# Side-chain swaps in a minibinder against adenine phosphoribosyltransferase

The target was adenine phosphoribosyltransferase from Chloroflexota.

Target sequence: MNLKKIIREIDDYPKKGIVFRDISTILSNPEAFSFTLDELGKFVKKINPDYLAPIESRGFIFASPLSQNFKIPQLLIRKKGKLPPPVISIDYDLEYGKDTLELSSSVIPKSKNILIVDDIIATGGTVNASIDLIRKTGNNVLGILCVIDLKLYKKPFSVSLNSIVNY

Starting minibinder: GEEEREREARIAAEESLAWVRAFARDAREVRAAGPAADERRERQRFYLLEQFERSGELTFTPAQQRELDRLFDEIYENLQ

Predicted structure:
């Protein structure tokens, strides 16, 4: 199956000059979604993490069925204000702004090997902040797993990145 | 309380607008650099998408929204 042909690329959306990569065409196609999960699952099986840490919110879509299939717990990485306190957080700089990521303190494990999950990785700012946030809790980051790697980051990550589709 | 949340929302909107102004200035510099900046221009196209999505999560006054719309149009034109 060729996911690149299924992923819709919308030129000039939402503004001219932007190519939007729409994963809704994967999600609405049960065969494409099952194929995507099978490919992601090969990495999950090989990496054998203790936890999946999906990034808000589209990372949740892929991590949840993987969690169910492999019986691996999830540690949600959410944006500021989405989790009830107490939280552990990290502030980080975007190219044009600042943002905050949070973990729920009540469910953070100790000394566990964690795999970060997202749908699309572009410039990598959120992923780098997620790595730092998990490490701040005394846990290890084994790597990053995503559906689409846009390769817009300036430097390689401090951990391995595995993707199903590269651009 | 609610008063603090409203104040935080106003601060977030002003900070976001200030960052979009900075982005617009950088987009002019990237355009001026021409083809040598093709990789930087591609990253800035993604930053434009990010800023558009982030602004949709905030509440702006009508005056702020008009400035935001003008700034996005300027960034877009400079990234063509």
């Amino acid at each position: 199956m060729n996911l690149k042909k299924i992923i819709r690329e919308i030129d000039d959306y939402p503004k001219k000059g932007i190519v939007f990569r729409d994963i809704s065409t994967i999600l609405s196609n049960p065969e494409a979604f099952s194929f995507t999960l099978d490919e992601l699952g090969k990495f999950v099986k090989k990496i054998n993490p203790d936890y999946l840490a999906p990034i808000e919110s589209r990372g949740f879509i892929f991590a949840s069925p993987l969690s169910q299939n492999f019986k691996i717990p999830q540690l949600l990485i959410r944006k500021k204000g989405k989790l009830p306190p107490p939280v552990i957080s990290i502030d980080y700089d975007l190219e044009y702004g600042k943002d905050t990521l949070e973990l729920s303190s009540s469910v953070i494990p100790k000394s566990k090997n964690i795999l970060i999950v997202d749908d699309i990785i572009a410039t990598g700012g959120t992923v780098n902040a997620s790595i730092d946030l998990i490490r701040k809790t005394g846990n290890n980051v084994l790597g990053i797993l995503c559906v689409i790697d846009l390769k817009l980051y300036k430097k390689p990550f401090s951990v391995s990145l595995n993707s199903i589709v590269n651009y | 309380g609610e008063e603090e949340r409203e104040r935080e929302a106003r601060i977030a909107a002003e900070e976001s607008l200030a960052w979009v102004r900075a982005f617009a200035r950088d987009a002019r510099e990237v355009r001026a650099a021409g083809p040598a900046a093709d990789e930087r221009r591609e990253r800035q196209r993604f930053y434009l998408l990010e800023q558009f999505e982030r602004s949709g999560e905030l509440t702006f006054t009508p005056a702020q929204q008009r400035e935001l719309d003008r700034l996005f149009d300027e960034i877009y034109e400079n990234l063509q």

Every structure and binding outcome here came from prediction, and none was measured.

## Step 1: Trp19Tyr + Leu49Tyr

Trp19Tyr + Leu49Tyr was expected to enhance affinity over the starting design, and became the incumbent. On binder helix 1, Tyr19 lay against the target's Tyr96 and Gly97, as tryptophan had. On helix 2, Tyr49 kept leucine's contacts with target Pro14 and Phe20 and also reached Ile18, while binder Arg45 lost its hydrogen bond to the backbone of target Gly17. The larger ring may have covered this hydrophobic patch better, but neither swap was tested alone.

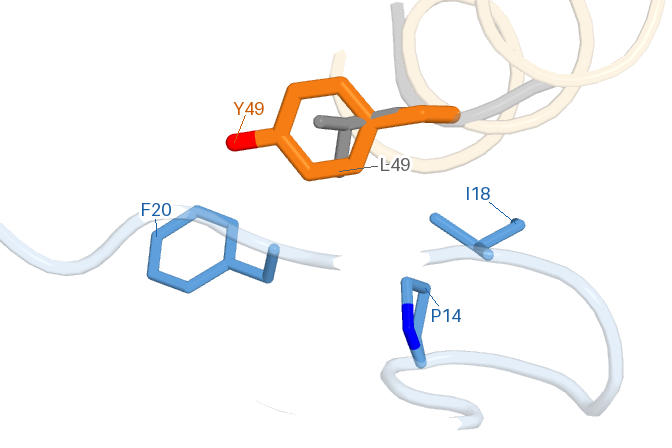
Leu49Tyr beside target Pro14, Ile18 and Phe20, with the old side chain gray, the new one orange and the target's residues blue. Here and below, any dashes link polar atoms that lie close in one sampled model; some don't hold up in repeat predictions, and the text doesn't count them.

## Step 2: Tyr19Asn + Phe52Ala

Tyr19Asn + Phe52Ala was expected to reduce affinity and was dropped. In the incumbent, Tyr19 had rested on target Tyr96 and Gly97, and Phe52, on helix 2, against target Pro14 and Lys15. The variant could not be placed reliably, so its contacts were unknown. Removing both rings plausibly took away too much contact surface.

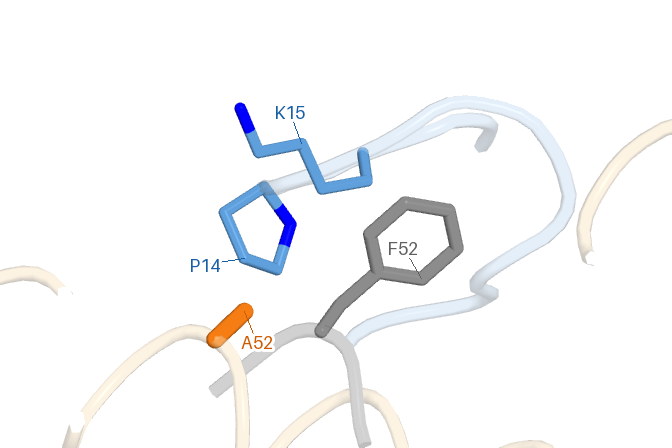
Phe52Ala with target Pro14 and Lys15.

## Step 3: Arg43Gln + Gln44Ser + Phe52Tyr + Phe72Tyr

Reduced affinity was expected from Arg43Gln + Gln44Ser + Phe52Tyr + Phe72Tyr, so the incumbent stayed. On helix 2, Gln43 removed a positive charge near target Lys154 but only grazed that residue and Leu152. Ser44 lost glutamine's hydrogen bond to target Tyr96, while Tyr52 added target Ile18 to its contacts with Pro14 and Lys15. On helix 3, Tyr72 made weaker contact with target Lys15 than phenylalanine had. Looser packing overall may have been the cost.

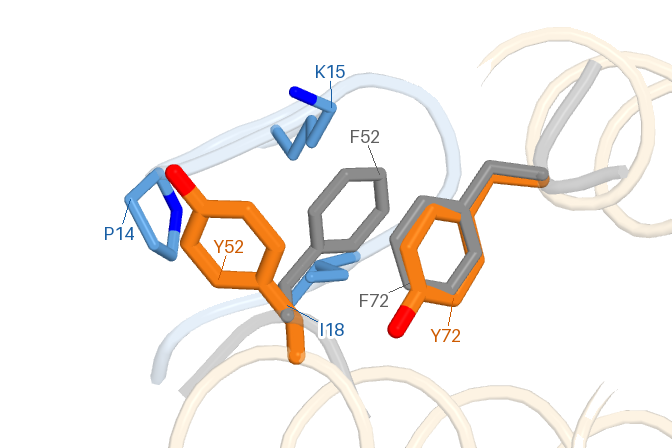
Phe52Tyr and Phe72Tyr near target Pro14, Lys15 and Ile18.

## Step 4: Ala22Val + Tyr47Ile + Tyr76Glu

Ala22Val + Tyr47Ile + Tyr76Glu was expected to enhance affinity, and all three swaps were carried forward. Val22, on helix 1, pressed against target Tyr96, which alanine had hardly reached. Ile47, on helix 2, stayed against target Glu95 and Tyr96 but let go of Thr123. On helix 3, Tyr76 had contacted target Lys16 and Gly17, whereas Glu76 met Lys15 and Lys16 and hydrogen-bonded to the latter's backbone. Binder Arg45 also gained contact with target Gly17. A snugger fit around target Tyr96 was one possible reason for the gain.

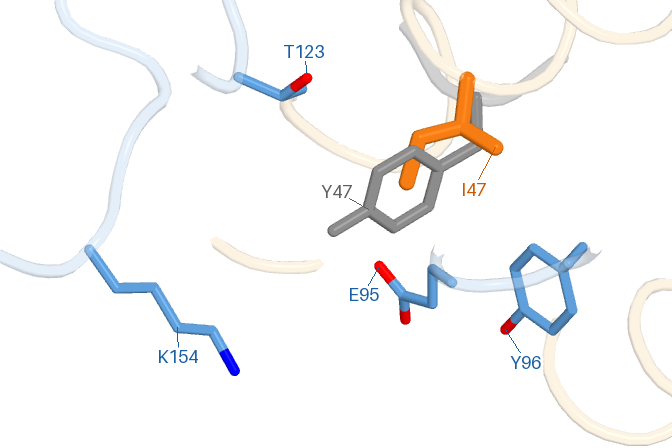
Tyr47Ile with target Glu95, Tyr96, Thr123 and Lys154.

## Step 5: Glu76Ala

Glu76Ala was expected to enhance affinity and gave the new incumbent. Ala76 still touched target Lys15 but gave up Lys16, including the hydrogen bond. Binder Arg45 lost target Gly17, and binder Tyr49 lost target Ile18. These losses did not explain the gain, although alanine's preference for helices or its lower desolvation cost might have contributed.

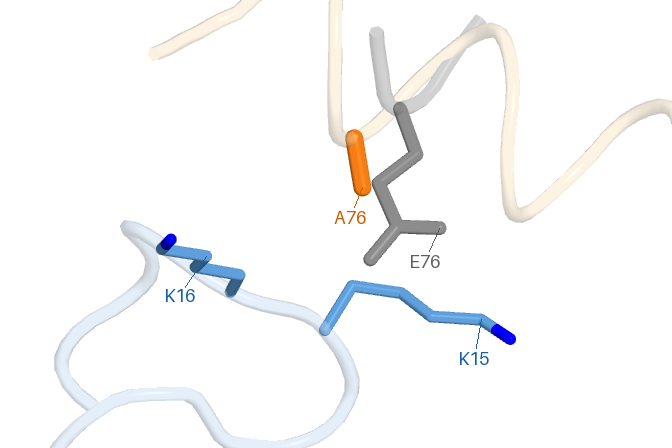
Glu76Ala beside target Lys15 and Lys16.

## Step 6: Arg43Leu + Leu48Pro + Phe52Trp

Arg43Leu + Leu48Pro + Phe52Trp was expected to reduce affinity sharply and was discarded. No dependable binding mode emerged. In the incumbent, Arg43 had formed a salt bridge with target Glu95 and touched Thr123 and Lys154, Leu48 had covered target Lys15 and Ile18, and Phe52 had met target Pro14. Proline lacks the backbone NH that a helix needs, making distortion of helix 2 a reasonable but unproven suspect.

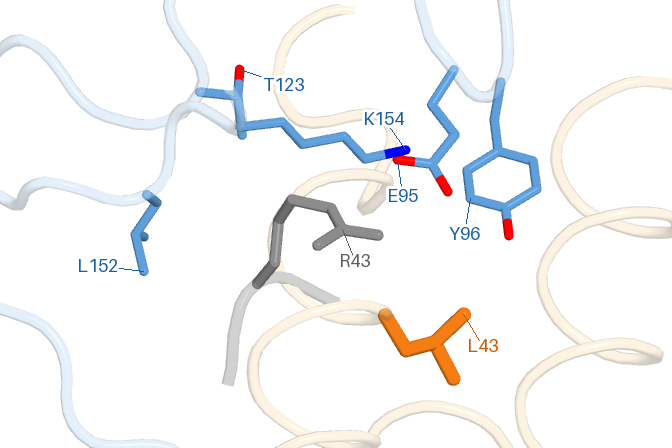
Arg43Leu, overlaid on the incumbent's pose, with target Glu95, Tyr96, Thr123, Leu152 and Lys154.

## Step 7: Gln44Asn + Asp69Phe

With Gln44Asn + Asp69Phe, the expectation was reduced affinity, and neither swap was kept. The shorter Asn44 no longer hydrogen-bonded to target Tyr96. On helix 3, Phe69 lost aspartate's faint contact with target Lys15, and binder Leu48 lost that lysine too. Asparagine's poor fit in helices, or a hydrophobic ring left without a target partner, could have been responsible.

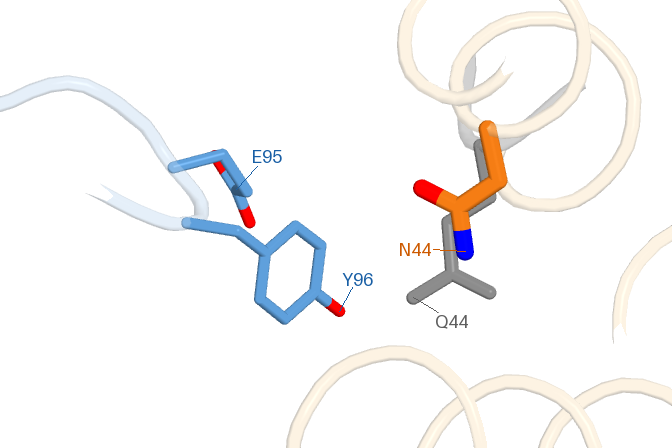
Gln44Asn near target Glu95 and Tyr96.

## Step 8: Asp69Glu

Asp69Glu was expected to leave affinity about unchanged, so the incumbent kept Asp69. Both acids only brushed target Lys15, suggesting that a little extra reach offered nothing at this edge of the interface.

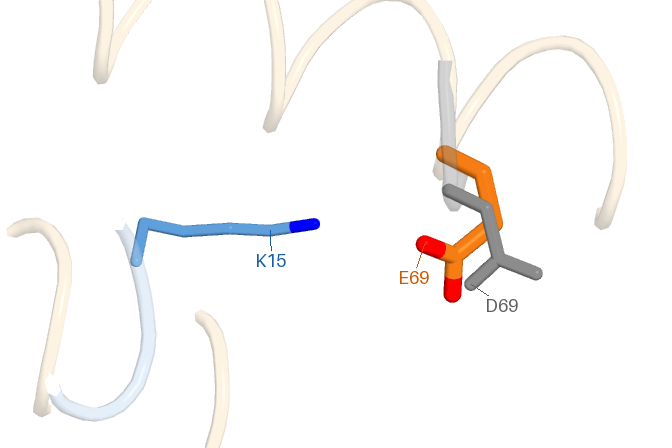
Asp69Glu beside target Lys15.

## Step 9: Tyr19Trp + Arg43Tyr + Phe52Val

Tyr19Trp + Arg43Tyr + Phe52Val made little difference to predicted affinity and was not adopted. Trp19 covered target Tyr96 and Gly97 as before. Tyr43 kept target Thr123, losing both the salt bridge to Glu95 and the like-charge contact with Lys154. Val52 touched target Lys15 as well as Pro14. Elsewhere, binder Phe46, Tyr49 and Phe72 gained target Thr123, Ile18 and Lys15 respectively, while binder Ala76 lost that lysine. Gains and losses may have cancelled out.

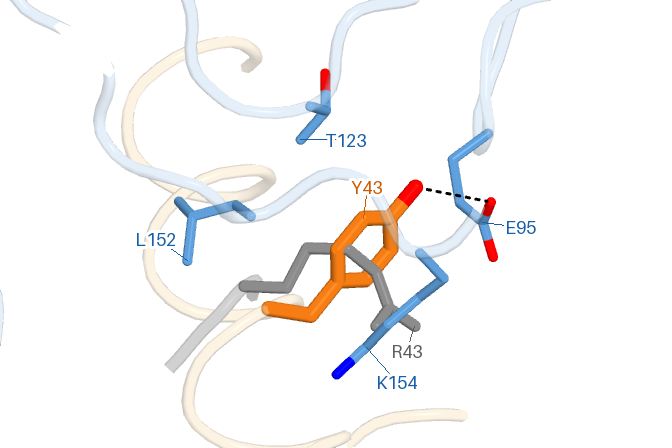
Arg43Tyr with target Glu95, Thr123, Leu152 and Lys154.

## Step 10: Asp26Phe + Ile47Leu

A large reduction in affinity was expected from Asp26Phe + Ile47Leu, leaving the incumbent in place. Phe26, on helix 1, still lay against target Tyr96 but could not make aspartate's hydrogen bond to it. Leu47 met target Glu95, Tyr96 and Thr123, just as the incumbent's isoleucine had. Binder Arg54 lost its salt bridge to target Asp99, while binder Glu15 gained one to target Lys98. Binder Gln44 added a hydrogen bond to target Glu95 and packing against Tyr96. The lost polar contacts may have mattered more than the new ones, though altered shape at binder position 47 could also have hurt.

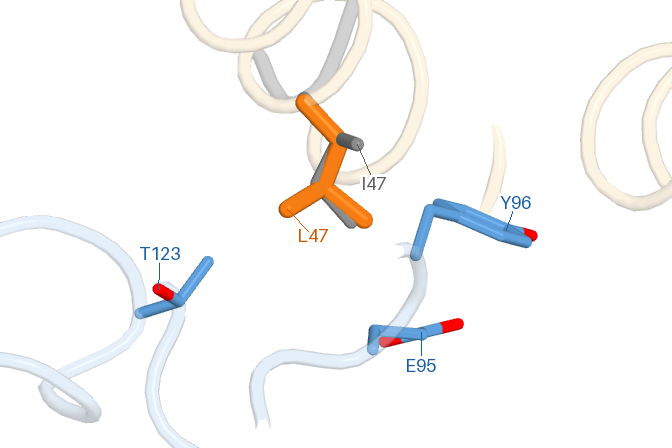
Ile47Leu against target Glu95, Tyr96 and Thr123.

## Step 11: Tyr19Phe + Arg43Lys + Gln51Lys + Asp69Ile

Tyr19Phe + Arg43Lys + Gln51Lys + Asp69Ile was expected to reduce affinity greatly and was set aside. Its position on the target was too uncertain to assign contacts. Gln51, on helix 2, had hydrogen-bonded to the backbone of target Tyr96, and lysine may have been a poor substitute for that neutral amide. However, the other swaps altered the partners of target Tyr96, Glu95 and Lys15, so no single cause could be identified.

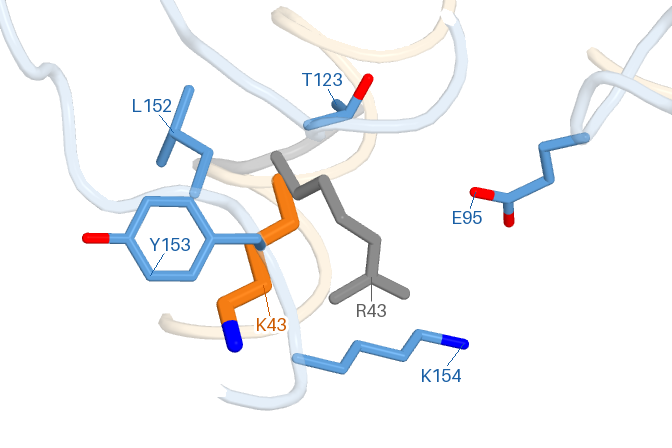
Arg43Lys, overlaid on the incumbent's pose, with target Glu95, Thr123, Leu152, Tyr153 and Lys154.

## Step 12: Asp26Leu + Arg43Glu

Asp26Leu + Arg43Glu was expected to reduce affinity steeply, and the incumbent stood. The prediction gave no trustworthy complex. Leucine could not supply Asp26's hydrogen bond to target Tyr96, and glutamate reversed the charge that had paired with target Glu95. Either could have hurt, despite the prospect of attraction to target Lys154.

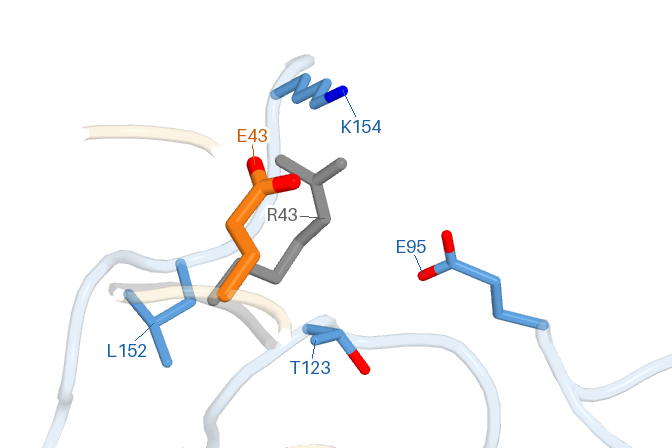
Arg43Glu with target Glu95, Thr123, Leu152 and Lys154.

## Step 13: Ala18Gly + Val22Ala + Gln44Leu + Arg45Leu

Enhanced affinity was expected from Ala18Gly + Val22Ala + Gln44Leu + Arg45Leu, which became the incumbent. Leu45, on helix 2, covered target Gly17 and Ile18, where arginine had met only Ile18. Binder Tyr49 regained that isoleucine, while binder Ala76 lost target Lys15. Leu44 gave up the hydrogen bond to target Tyr96 and merely skimmed it and Glu95, so that bond appeared dispensable. Ala22 returned to a marginal contact with target Tyr96, and position 18, on helix 1, had no consistent contact before or after. Better hydrophobic cover of target Ile18 was a plausible explanation, though no swap was isolated.

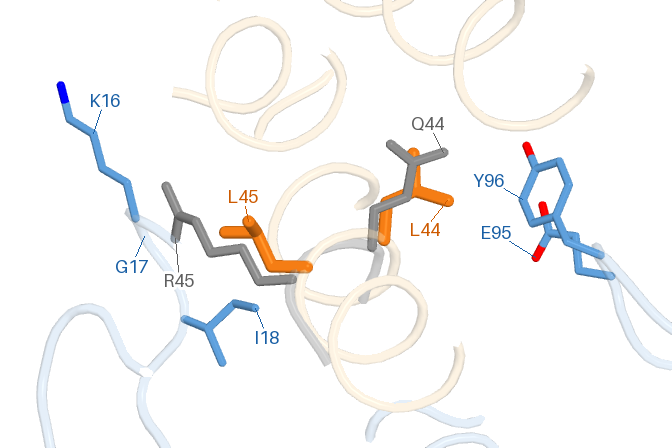
Arg45Leu and Gln44Leu with target Lys16, Gly17, Ile18, Glu95 and Tyr96.

## Step 14: Tyr19Phe + Glu50Asn

Tyr19Phe + Glu50Asn was expected to reduce affinity and was not retained. Phe19 preserved the contacts with target Tyr96 and Gly97, and Asn50, on helix 2, lost only a glancing contact with target Thr123. The contacts explained little here, leaving the missing hydroxyl or a less stable helix as possibilities.

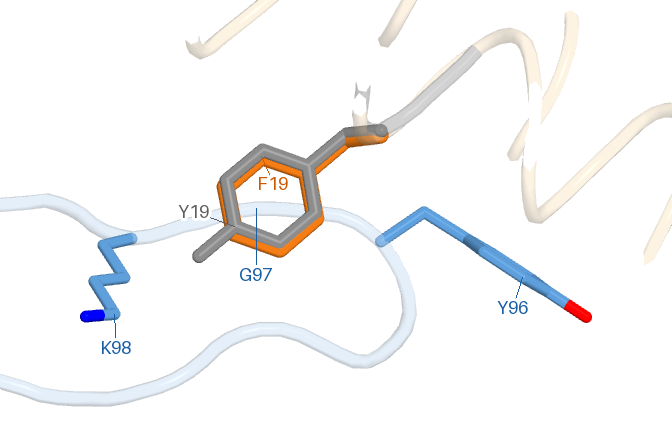
Tyr19Phe beside target Tyr96, Gly97 and Lys98.

## Step 15: Leu48Ala

Leu48Ala was expected to reduce affinity severely, so leucine stayed. Ala48 kept target Ile18 but no longer reached Lys15. Binder Tyr49 lost target Pro14 and Ile18, and binder Ile47 lost target Glu95, although binder Leu44 settled against target Tyr96. Leucine's bulk probably helped seat this whole stretch of helix 2.

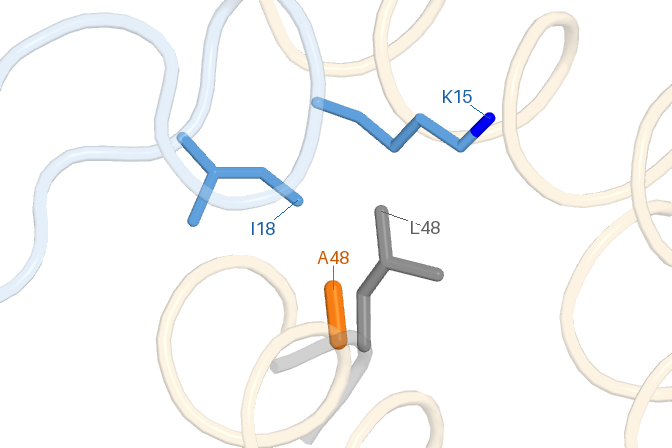
Leu48Ala with target Lys15 and Ile18.

## The best design and what the target favored

The step 13 design was the best overall, with far better predicted affinity than the start. It carried Ala18Gly + Trp19Tyr + Gln44Leu + Arg45Leu + Tyr47Ile + Leu49Tyr + Tyr76Ala.

Final sequence: GEEEREREARIAAEESLGYVRAFARDAREVRAAGPAADERRERLLFILYEQFERSGELTFTPAQQRELDRLFDEIAENLQ

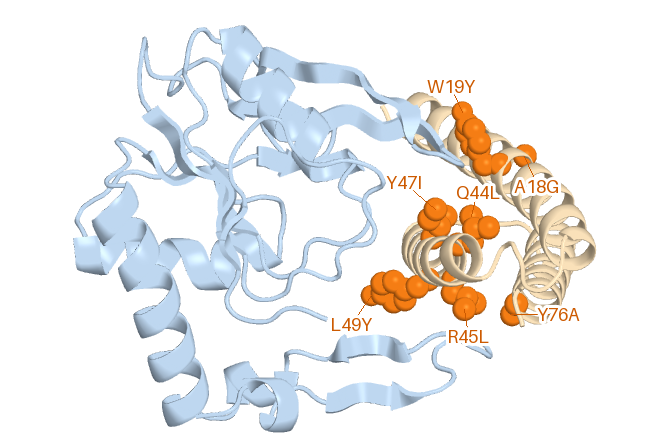
The final complex, with the target pale blue, the binder pale orange and the side chains that differ from the start as orange spheres.

The predictions favored substantial hydrophobic or aromatic side chains over the target's Pro14 to Phe20 stretch, supplied by binder Leu45, Leu48, Tyr49 and Phe52. The evidence was clearest for Leu48. Around target Tyr96, they favored packing from binder Tyr19, Phe23 and Ile47, with hydrogen bonds from Asp26 and Gln51. Binder Arg43 and Arg54 paired with target Glu95 and Asp99, and binder Phe46 covered target Ala122, Leu150 and Leu152, though binder positions 23, 46 and 54 were never varied. At the binder's edge, alanine was preferred to glutamate at 76, and either acid served at 69.

The clearest thing to avoid was shrinking binder Leu48. On the weaker evidence of combined swaps, the predictions also disfavored proline or asparagine in helix 2, hydrophobic replacements for Asp26, and lysine in place of Gln51.